# A nanobody against a Rothia carrier domain

The surface that the nanobody covered on its target, a carrier domain-containing protein from Rothia, was a largely helical patch of phenylalanine, methionine and valine side chains, with serine, threonine and acidic residues among and around them. The sequence used may be just one domain of that protein. All structures and binding outcomes here were computed by a predictive model, and none was measured.

Target sequence: MSAFETLRPIMEKYIVEPDSLQIAFDEPTTDLFSLGMDSMGAFALLDDLAAEGAVVEFTELVENPTVEFIASRLG

Starting nanobody (VHH): QVQLQESGGGLVQAGGSLRLSCAASGSISSNNVMGWYRQAPGKEREFVAAIFSEGSTRYADSVKGRFTISRDNAKNTVYLQMNSLKPEDTAVYYCAVIDMNPPRKLYWGQGTQVTVSS

In silico complex, binder last:
Amino acid sequence: MSAFETLRPIMEKYIVEPDSLQIAFDEPTTDLFSLGMDSMGAFALLDDLAAEGAVVEFTELVENPTVEFIASRLG
Amino acid sequence: QVQLQESGGGLVQAGGSLRLSCAASGSISSNNVMGWYRQAPGKEREFVAAIFSEGSTRYADSVKGRFTISRDNAKNTVYLQMNSLKPEDTAVYYCAVIDMNPPRKLYWGQGTQVTVSS
Repeated sequence: MSAFETLRPIMEKYIVEPDSLQIAFDEPTTDLFSLGMDSMGAFALLDDLAAEGAVVEFTELVENPTVEFIASRLG
Repeated sequence: QVQLQESGGGLVQAGGSLRLSCAASGSISSNNVMGWYRQAPGKEREFVAAIFSEGSTRYADSVKGRFTISRDNAKNTVYLQMNSLKPEDTAVYYCAVIDMNPPRKLYWGQGTQVTVSS
């Protein structure tokens, strides 16, 4: 399973608008906070990523809030 | 531009307590996250605790039950109450503030030393 295939069901919880979710993966350098993820959602995302074996620290995510970055940490 | 002023660090014996404070001055939106990070010699900086402007909190597993983060929104100040301190808690503690309004800005304090002697 690719990193994007793993990440898409996770990101659906934090970017609920379908058009925004599509942009997040079609243009994986797009700022996730501009697509509807908030800071509490970002912390919950870190928990989901840890469950997948990826350790991402919150300030790393704030500085690189993109599917590209997160996918690079999954594998 | 935001300036962070940390205080409350020092030397304490194992089992003791310390309370860190960090006052943020300058322009920061009400949509912010305040937190504490620490760095021990030879180690990477690690997350300790965060508090959102609405009061929700997050803690690193290593400090849960011993440390309590709180904030005073009127003073733009974040606190870290550290109880049951262990030598492993020895580190430079950094205040961090993230203004979540675009453009997002991450601000770091200068750090305050906490030393826990056995």

Residues are numbered sequentially along each chain, with no antibody numbering scheme. Mutations always refer to the binder. Each step was made on the best design so far, called the baseline, and compared with it.

At the start, the binder's CDR2 lay against target S39, M40 and F43, while CDR3 reached target D31, F33, S39, F58, V62 and E63, as well as T59. The framework added contacts to target F43, E57 and T59.

## Step 1: F52N

With F52N in place, the target was predicted to be engaged less well than by the baseline. The CDR2 phenylalanine had rested on target S39, M40 and F43, and with asparagine the model could not place the binder reliably. A small amide probably could not replace the ring's nonpolar surface in this background. The mutation was dropped.

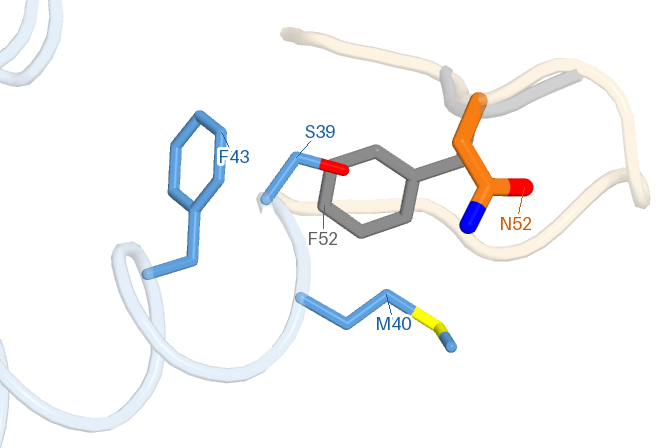
F52N laid onto the earlier design's pose beside target S39, M40 and F43, with the old side chain in gray, the new one in orange and target residues in blue. Throughout, dashed lines are the polar contacts of just the one model drawn; the description keeps to bonds found in a majority of the models.

## Step 2: R104G

Given R104G, the model expected weaker binding. The CDR3 arginine had formed a salt bridge with target D31 and leaned on target F33, whereas glycine made no lasting contact. New contacts from binder M100 to target F58 and from binder P102 to target F33 did not compensate. Glycine may have left the loop too flexible, and it was not kept.

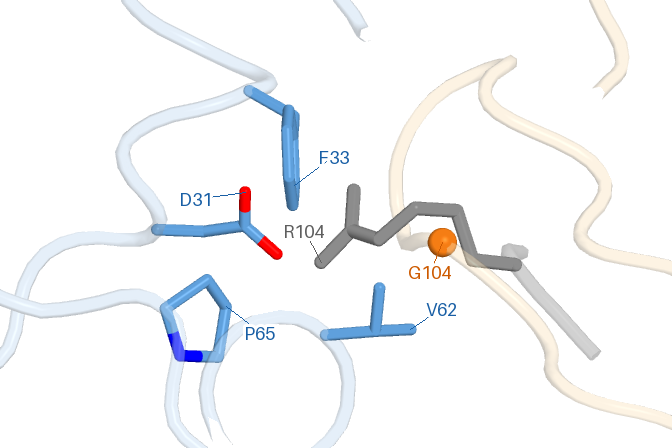
R104G with target D31, F33, V62 and P65.

## Step 3: E54R, R58F and M100E

After E54R, R58F and M100E, predicted binding was far worse than the baseline's. In CDR2, E54 had only grazed target M40 and R58 had lain on target F43. In CDR3, M100 had contacted target F33 and S39. The variant had no dependable pose. Placing a carboxylate by an aromatic ring on an acidic target was a plausible cost, but the three changes could not be separated, and all were discarded.

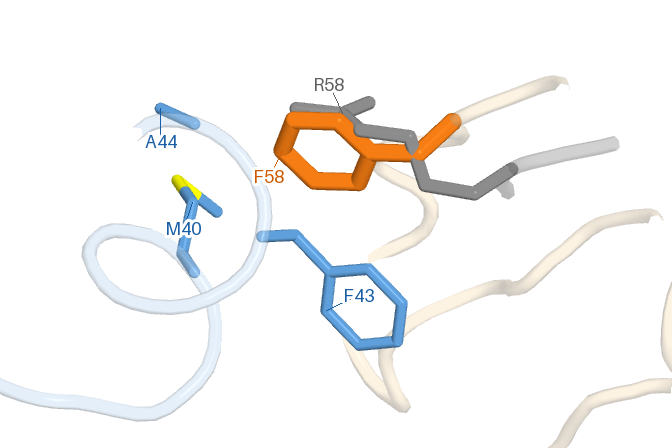
R58F with target M40, F43 and A44.

## Step 4: A50S and I98R

The pair A50S and I98R sent predicted affinity sharply down. A50 in CDR2 had touched target F43, and I98 in CDR3 had sat against target F58 and V62. The model could not settle on a complex afterwards. Both mutations put polar groups against hydrophobic surface, and burying arginine's charge may have been especially costly. Neither was retained.

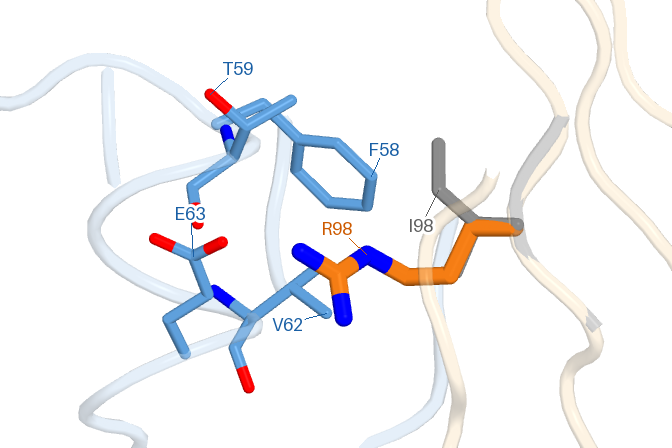
I98R laid onto the earlier design's pose, with target F58, T59, V62 and E63.

## Step 5: R104A

With R104A in place, the modelled binder engaged the target better than the baseline did. Alanine gave up the salt bridge to target D31 but kept the contact with target F33, and binder P102 came to rest on target F33 and S34. The salt bridge was therefore dispensable. A methyl group may have let CDR3 sit closer while restraining the backbone more than glycine had. This variant became the baseline.

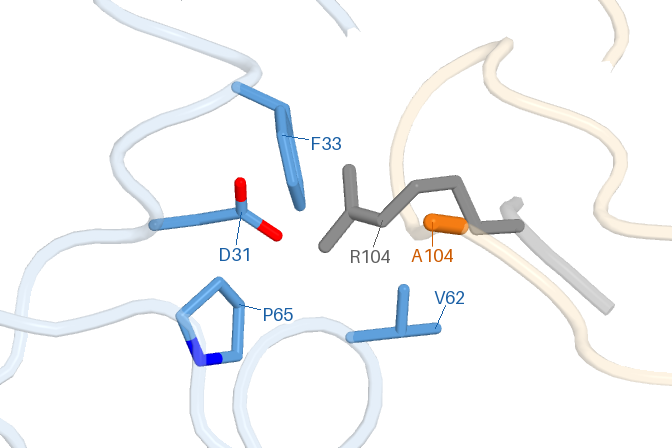
R104A with target D31, F33, V62 and P65.

## Step 6: A104L

Given A104L, the model expected diminished binding. Leucine still touched target F33 and also reached target V62, so the contacts alone did not explain the decline. Its bulk may have disturbed the fit of the loop. Alanine stayed.

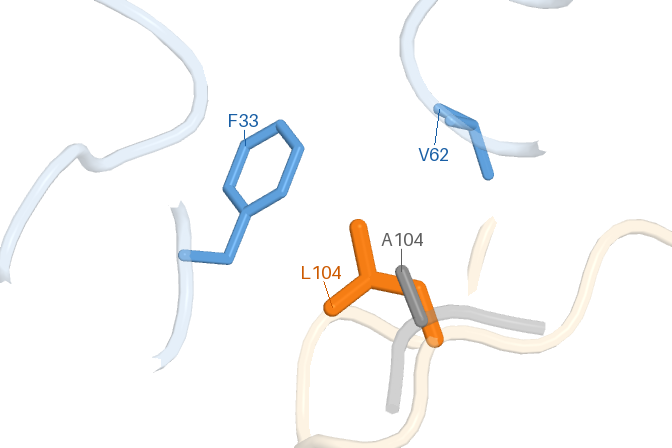
A104L with target F33 and V62.

## Step 7: F52N, I98F and P102S

Following F52N, I98F and P102S, computed binding fell far below that of the baseline. N52 held on to target M40 but lost S39 and F43. F98 kept target F58 and V62 and added T59. In CDR3, S102 gave up proline's contacts with target F33 and S34 and merely brushed D31, while binder A104 also left target F33. These losses may have outweighed the added contact, though no single mutation could be blamed. The set was dropped.

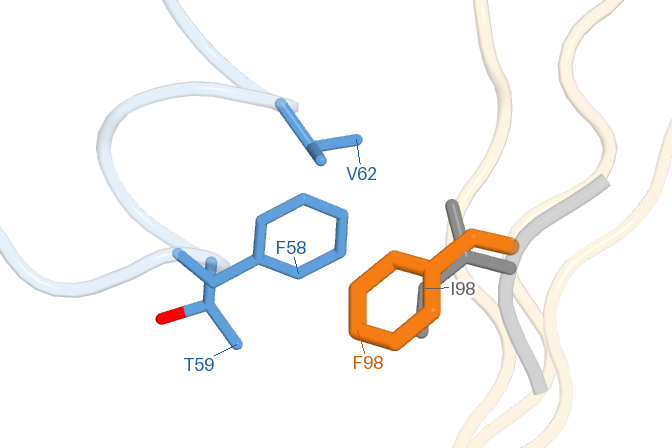
I98F with target F58, T59 and V62.

## Step 8: M100S

M100S lowered the predicted affinity. Methionine had spanned target F33, S39 and F58. Serine kept F33 and hydrogen-bonded to S39, but no longer reached F58. In this setting the hydrogen bond apparently did not repay the lost hydrophobic packing, and methionine remained.

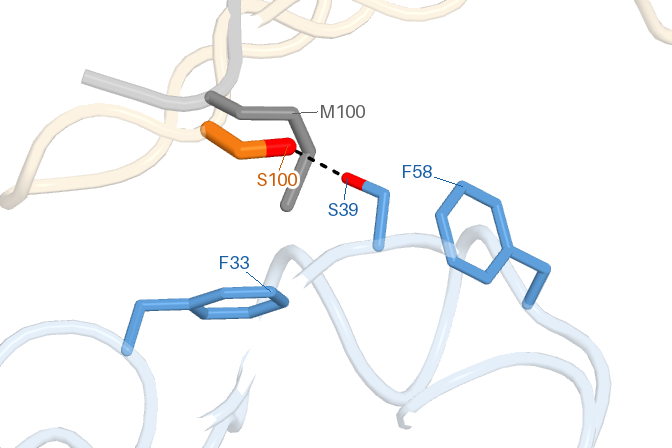
M100S with target F33, S39 and F58.

## Step 9: S56N

With S56N in place, the target was predicted to be engaged about as well as by the baseline. The CDR2 serine had been in marginal contact with target M40, and the longer asparagine lay against it more fully. That brought no evident benefit, so the baseline was unchanged.

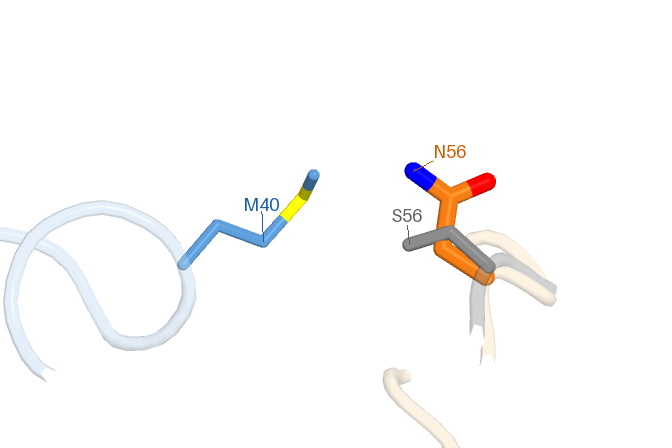
S56N with target M40.

## Step 10: E54I, R58Y and P103S

Given E54I, R58Y and P103S, the model expected much weaker binding. Binder E54 and P103 had only skimmed target M40 and D31, respectively. In this baseline, binder R58 had both lain on target F43 and formed a salt bridge with target D47. No reliable pose emerged for the variant. Losing that charge pair or the proline's rigidity could have contributed, but neither was tested alone. All three mutations were set aside.

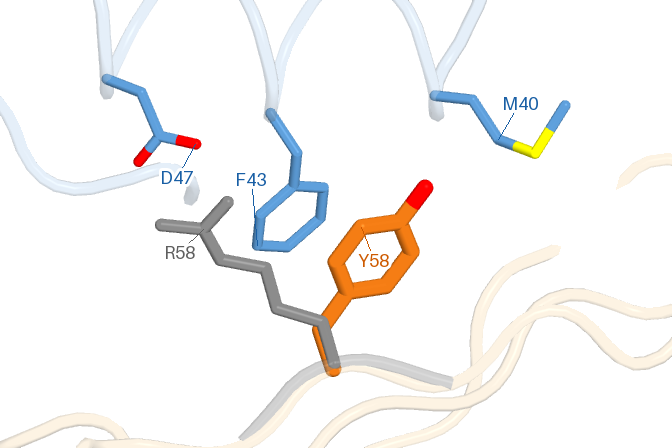
R58Y laid onto the earlier design's pose, with target M40, F43 and D47.

## Step 11: R58K, A104F and L106I

After R58K, A104F and L106I, modelled binding was far poorer than the baseline's. The original residues had contacted target F43 and D47 (R58), F33 (A104) and T59 (L106, in CDR3), and the variant could not be positioned with confidence. Crowding by phenylalanine at 104 would fit the earlier leucine result, although this step did not isolate it. The baseline stood.

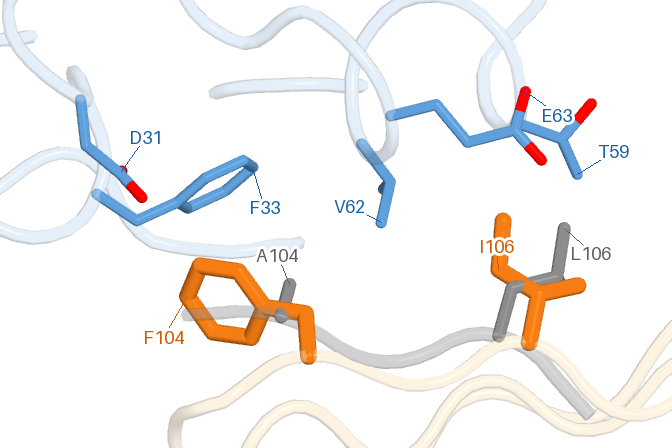
L106I and A104F with target D31, F33, T59, V62 and E63.

## Step 12: V33I, A50L and I98F

Together, V33I, A50L and I98F raised the predicted affinity. In CDR1, V33 had hardly reached target S39, whereas I33 packed against target F58. L50 turned alanine's faint contact with target F43 into a firm one, and F98 added target T59 to F58 and V62. Binder M100 also gained target V62, while framework F47 lost target F43.

Larger nonpolar side chains probably filled the space over the hydrophobic patch more completely. The gain belonged to the group as a whole, and all three were carried forward.

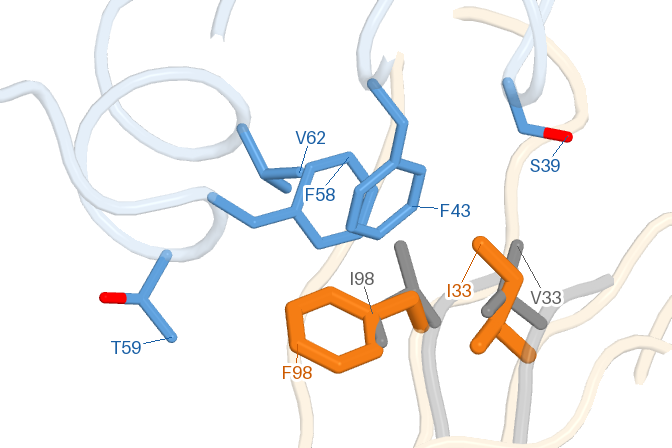
I98F and V33I with target S39, F43, F58, T59 and V62.

## Step 13: N31L, F52L and R58I

With N31L, F52L and R58I in place, predicted engagement roughly matched the baseline's. In CDR1, L31 lost asparagine's slight touch on target S39. L52 only skimmed target S39, M40 and F43, where phenylalanine had packed. I58 preserved the contact with target F43, and binder I33 now reached that ring too. Gains and losses may have cancelled, and the set was not adopted.

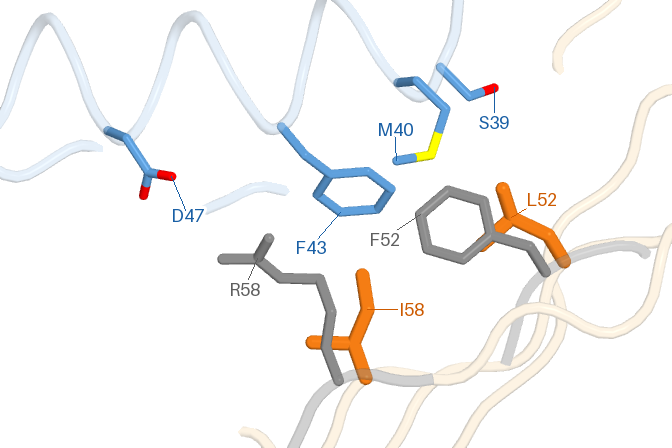
F52L and R58I with target S39, M40, F43 and D47.

## Step 14: R58K

Given R58K alone, the model expected improved binding. Arginine and lysine both lay against target F43, so the contacts did not account for the difference. Lysine's slimmer tip may have fitted better while keeping a positive charge near target D47. It joined the baseline, showing that a mutation from a poorly performing group, as in step 11, could help by itself in another background.

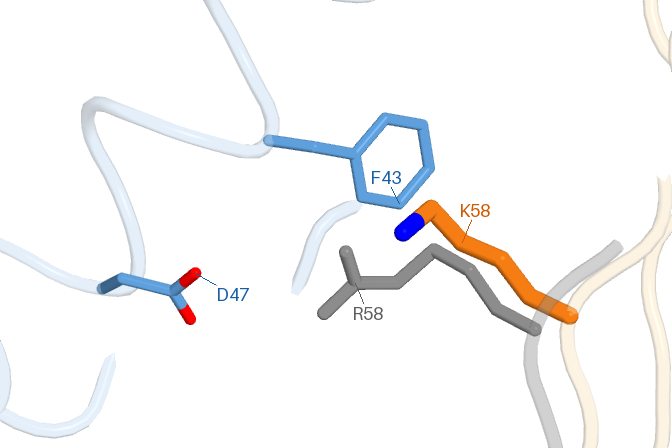
R58K with target F43 and D47.

## Step 15: F52N

After F52N, predicted binding was far worse than that of the new baseline. Phenylalanine had packed on target M40 and F43, while asparagine only grazed these and S39. Binder I33 gained target S39 and F43, and framework Y37 hydrogen-bonded to target E57, but binder M100 lost target S39 and L106 lost target E63. With methionine at 100, the smaller residue seemed unable to sit snugly on the target. F52 was kept.

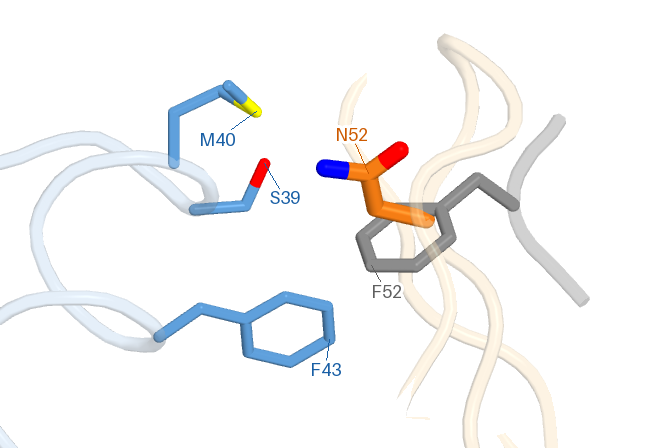
F52N with target S39, M40 and F43.

## Step 16: M100S

M100S brought a large drop in predicted affinity. Methionine had covered target F33, S39, F58 and V62, whereas serine touched only F33 and made no hydrogen bond. Binder I33 moved from target F58 to S39 and F43, F98 exchanged target T59 for F33, and P102 left target F33. With phenylalanine still at 52, the serine apparently left a gap that this rearrangement could not close. It was not kept.

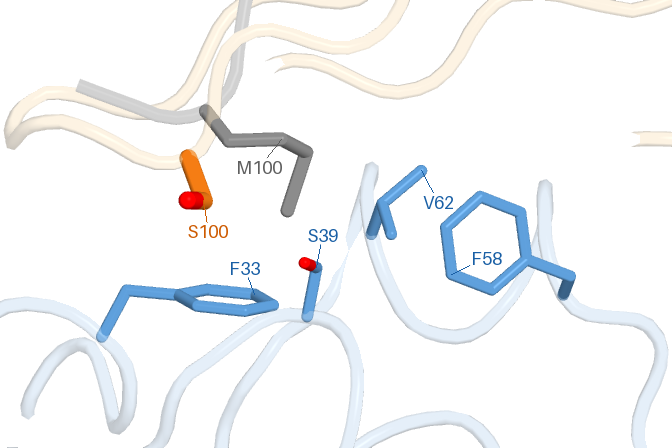
M100S with target F33, S39, F58 and V62.

## Step 17: F52N and M100S

With both F52N and M100S in place, the target was predicted to be engaged better than by the baseline, and the pose shifted. N52 packed on target M40 and F43, as phenylalanine had. S100 gave up target F58 and V62 but lay against F33, D38 and S39, forming hydrogen bonds with S39 that involved side-chain and backbone atoms. Binder N31 gained a backbone hydrogen bond to target S39 and a contact with M40, and binder I33 also reached S39. Binder L50, F98 and P102 lost target F43, T59 and F33, respectively.

Each mutation alone had been strongly unfavorable on this same baseline, so the benefit depended on the pair. Shrinking both side chains probably let the binder settle around target S39 in a way that either bulky residue had prevented. Both were kept.

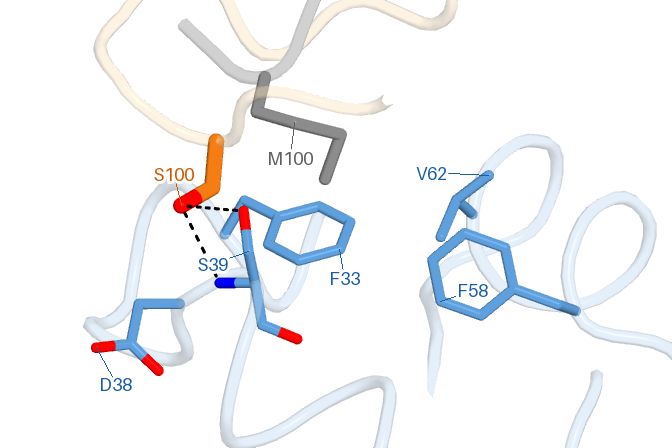
M100S with target F33, D38, S39, F58 and V62.

## The final design

The design from step 17 was the best overall, carrying V33I, A50L, F52N, R58K, I98F, M100S and R104A. Its predicted binding was far better than that of the starting nanobody, and its interface was modelled with confidence.

Final sequence: QVQLQESGGGLVQAGGSLRLSCAASGSISSNNIMGWYRQAPGKEREFVALINSEGSTKYADSVKGRFTISRDNAKNTVYLQMNSLKPEDTAVYYCAVFDSNPPAKLYWGQGTQVTVSS

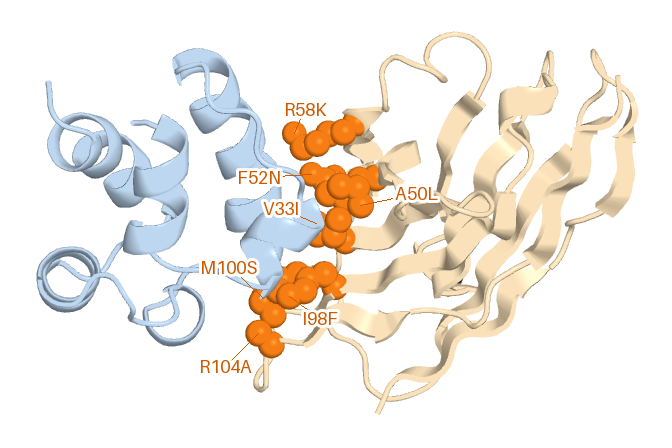
The whole final complex, with the target in pale blue, the binder in pale orange and the side chains that differ from the start as orange spheres.

## What this target wants from a binder

The predictions favored substantial nonpolar side chains over target F33, F43, F58 and V62. Binder I33, L50 and F98, introduced as a group, all met target F58 in the final model, with I33 also covering F43 and F98 covering F33 and V62. Binder Y37, F47, L106 and W108, never changed in a retained design, held the edge at target E57 and T59.

Around target S39 and M40, the predictions favored small polar residues at both 52 and 100, supported by the backbone of binder N31. Large hydrophobic residues at both positions were a workable alternative, but making only one of them small and polar was unfavorable. At binder position 58, lysine was preferred to arginine. In the final model it lay along target F43 and L46, hydrogen-bonded to the F43 backbone and formed a salt bridge with D47. At 104, alanine beside target F33 did better than glycine, leucine or arginine.

The predictions argued against bulk at 104 and, less certainly because these appeared only in groups, against a charge at 98 or 100, an aromatic ring at 58, or serine in place of the CDR3 prolines. Extra contacts alone were a poor guide, and the side chain favored at one position could depend on its partner at another.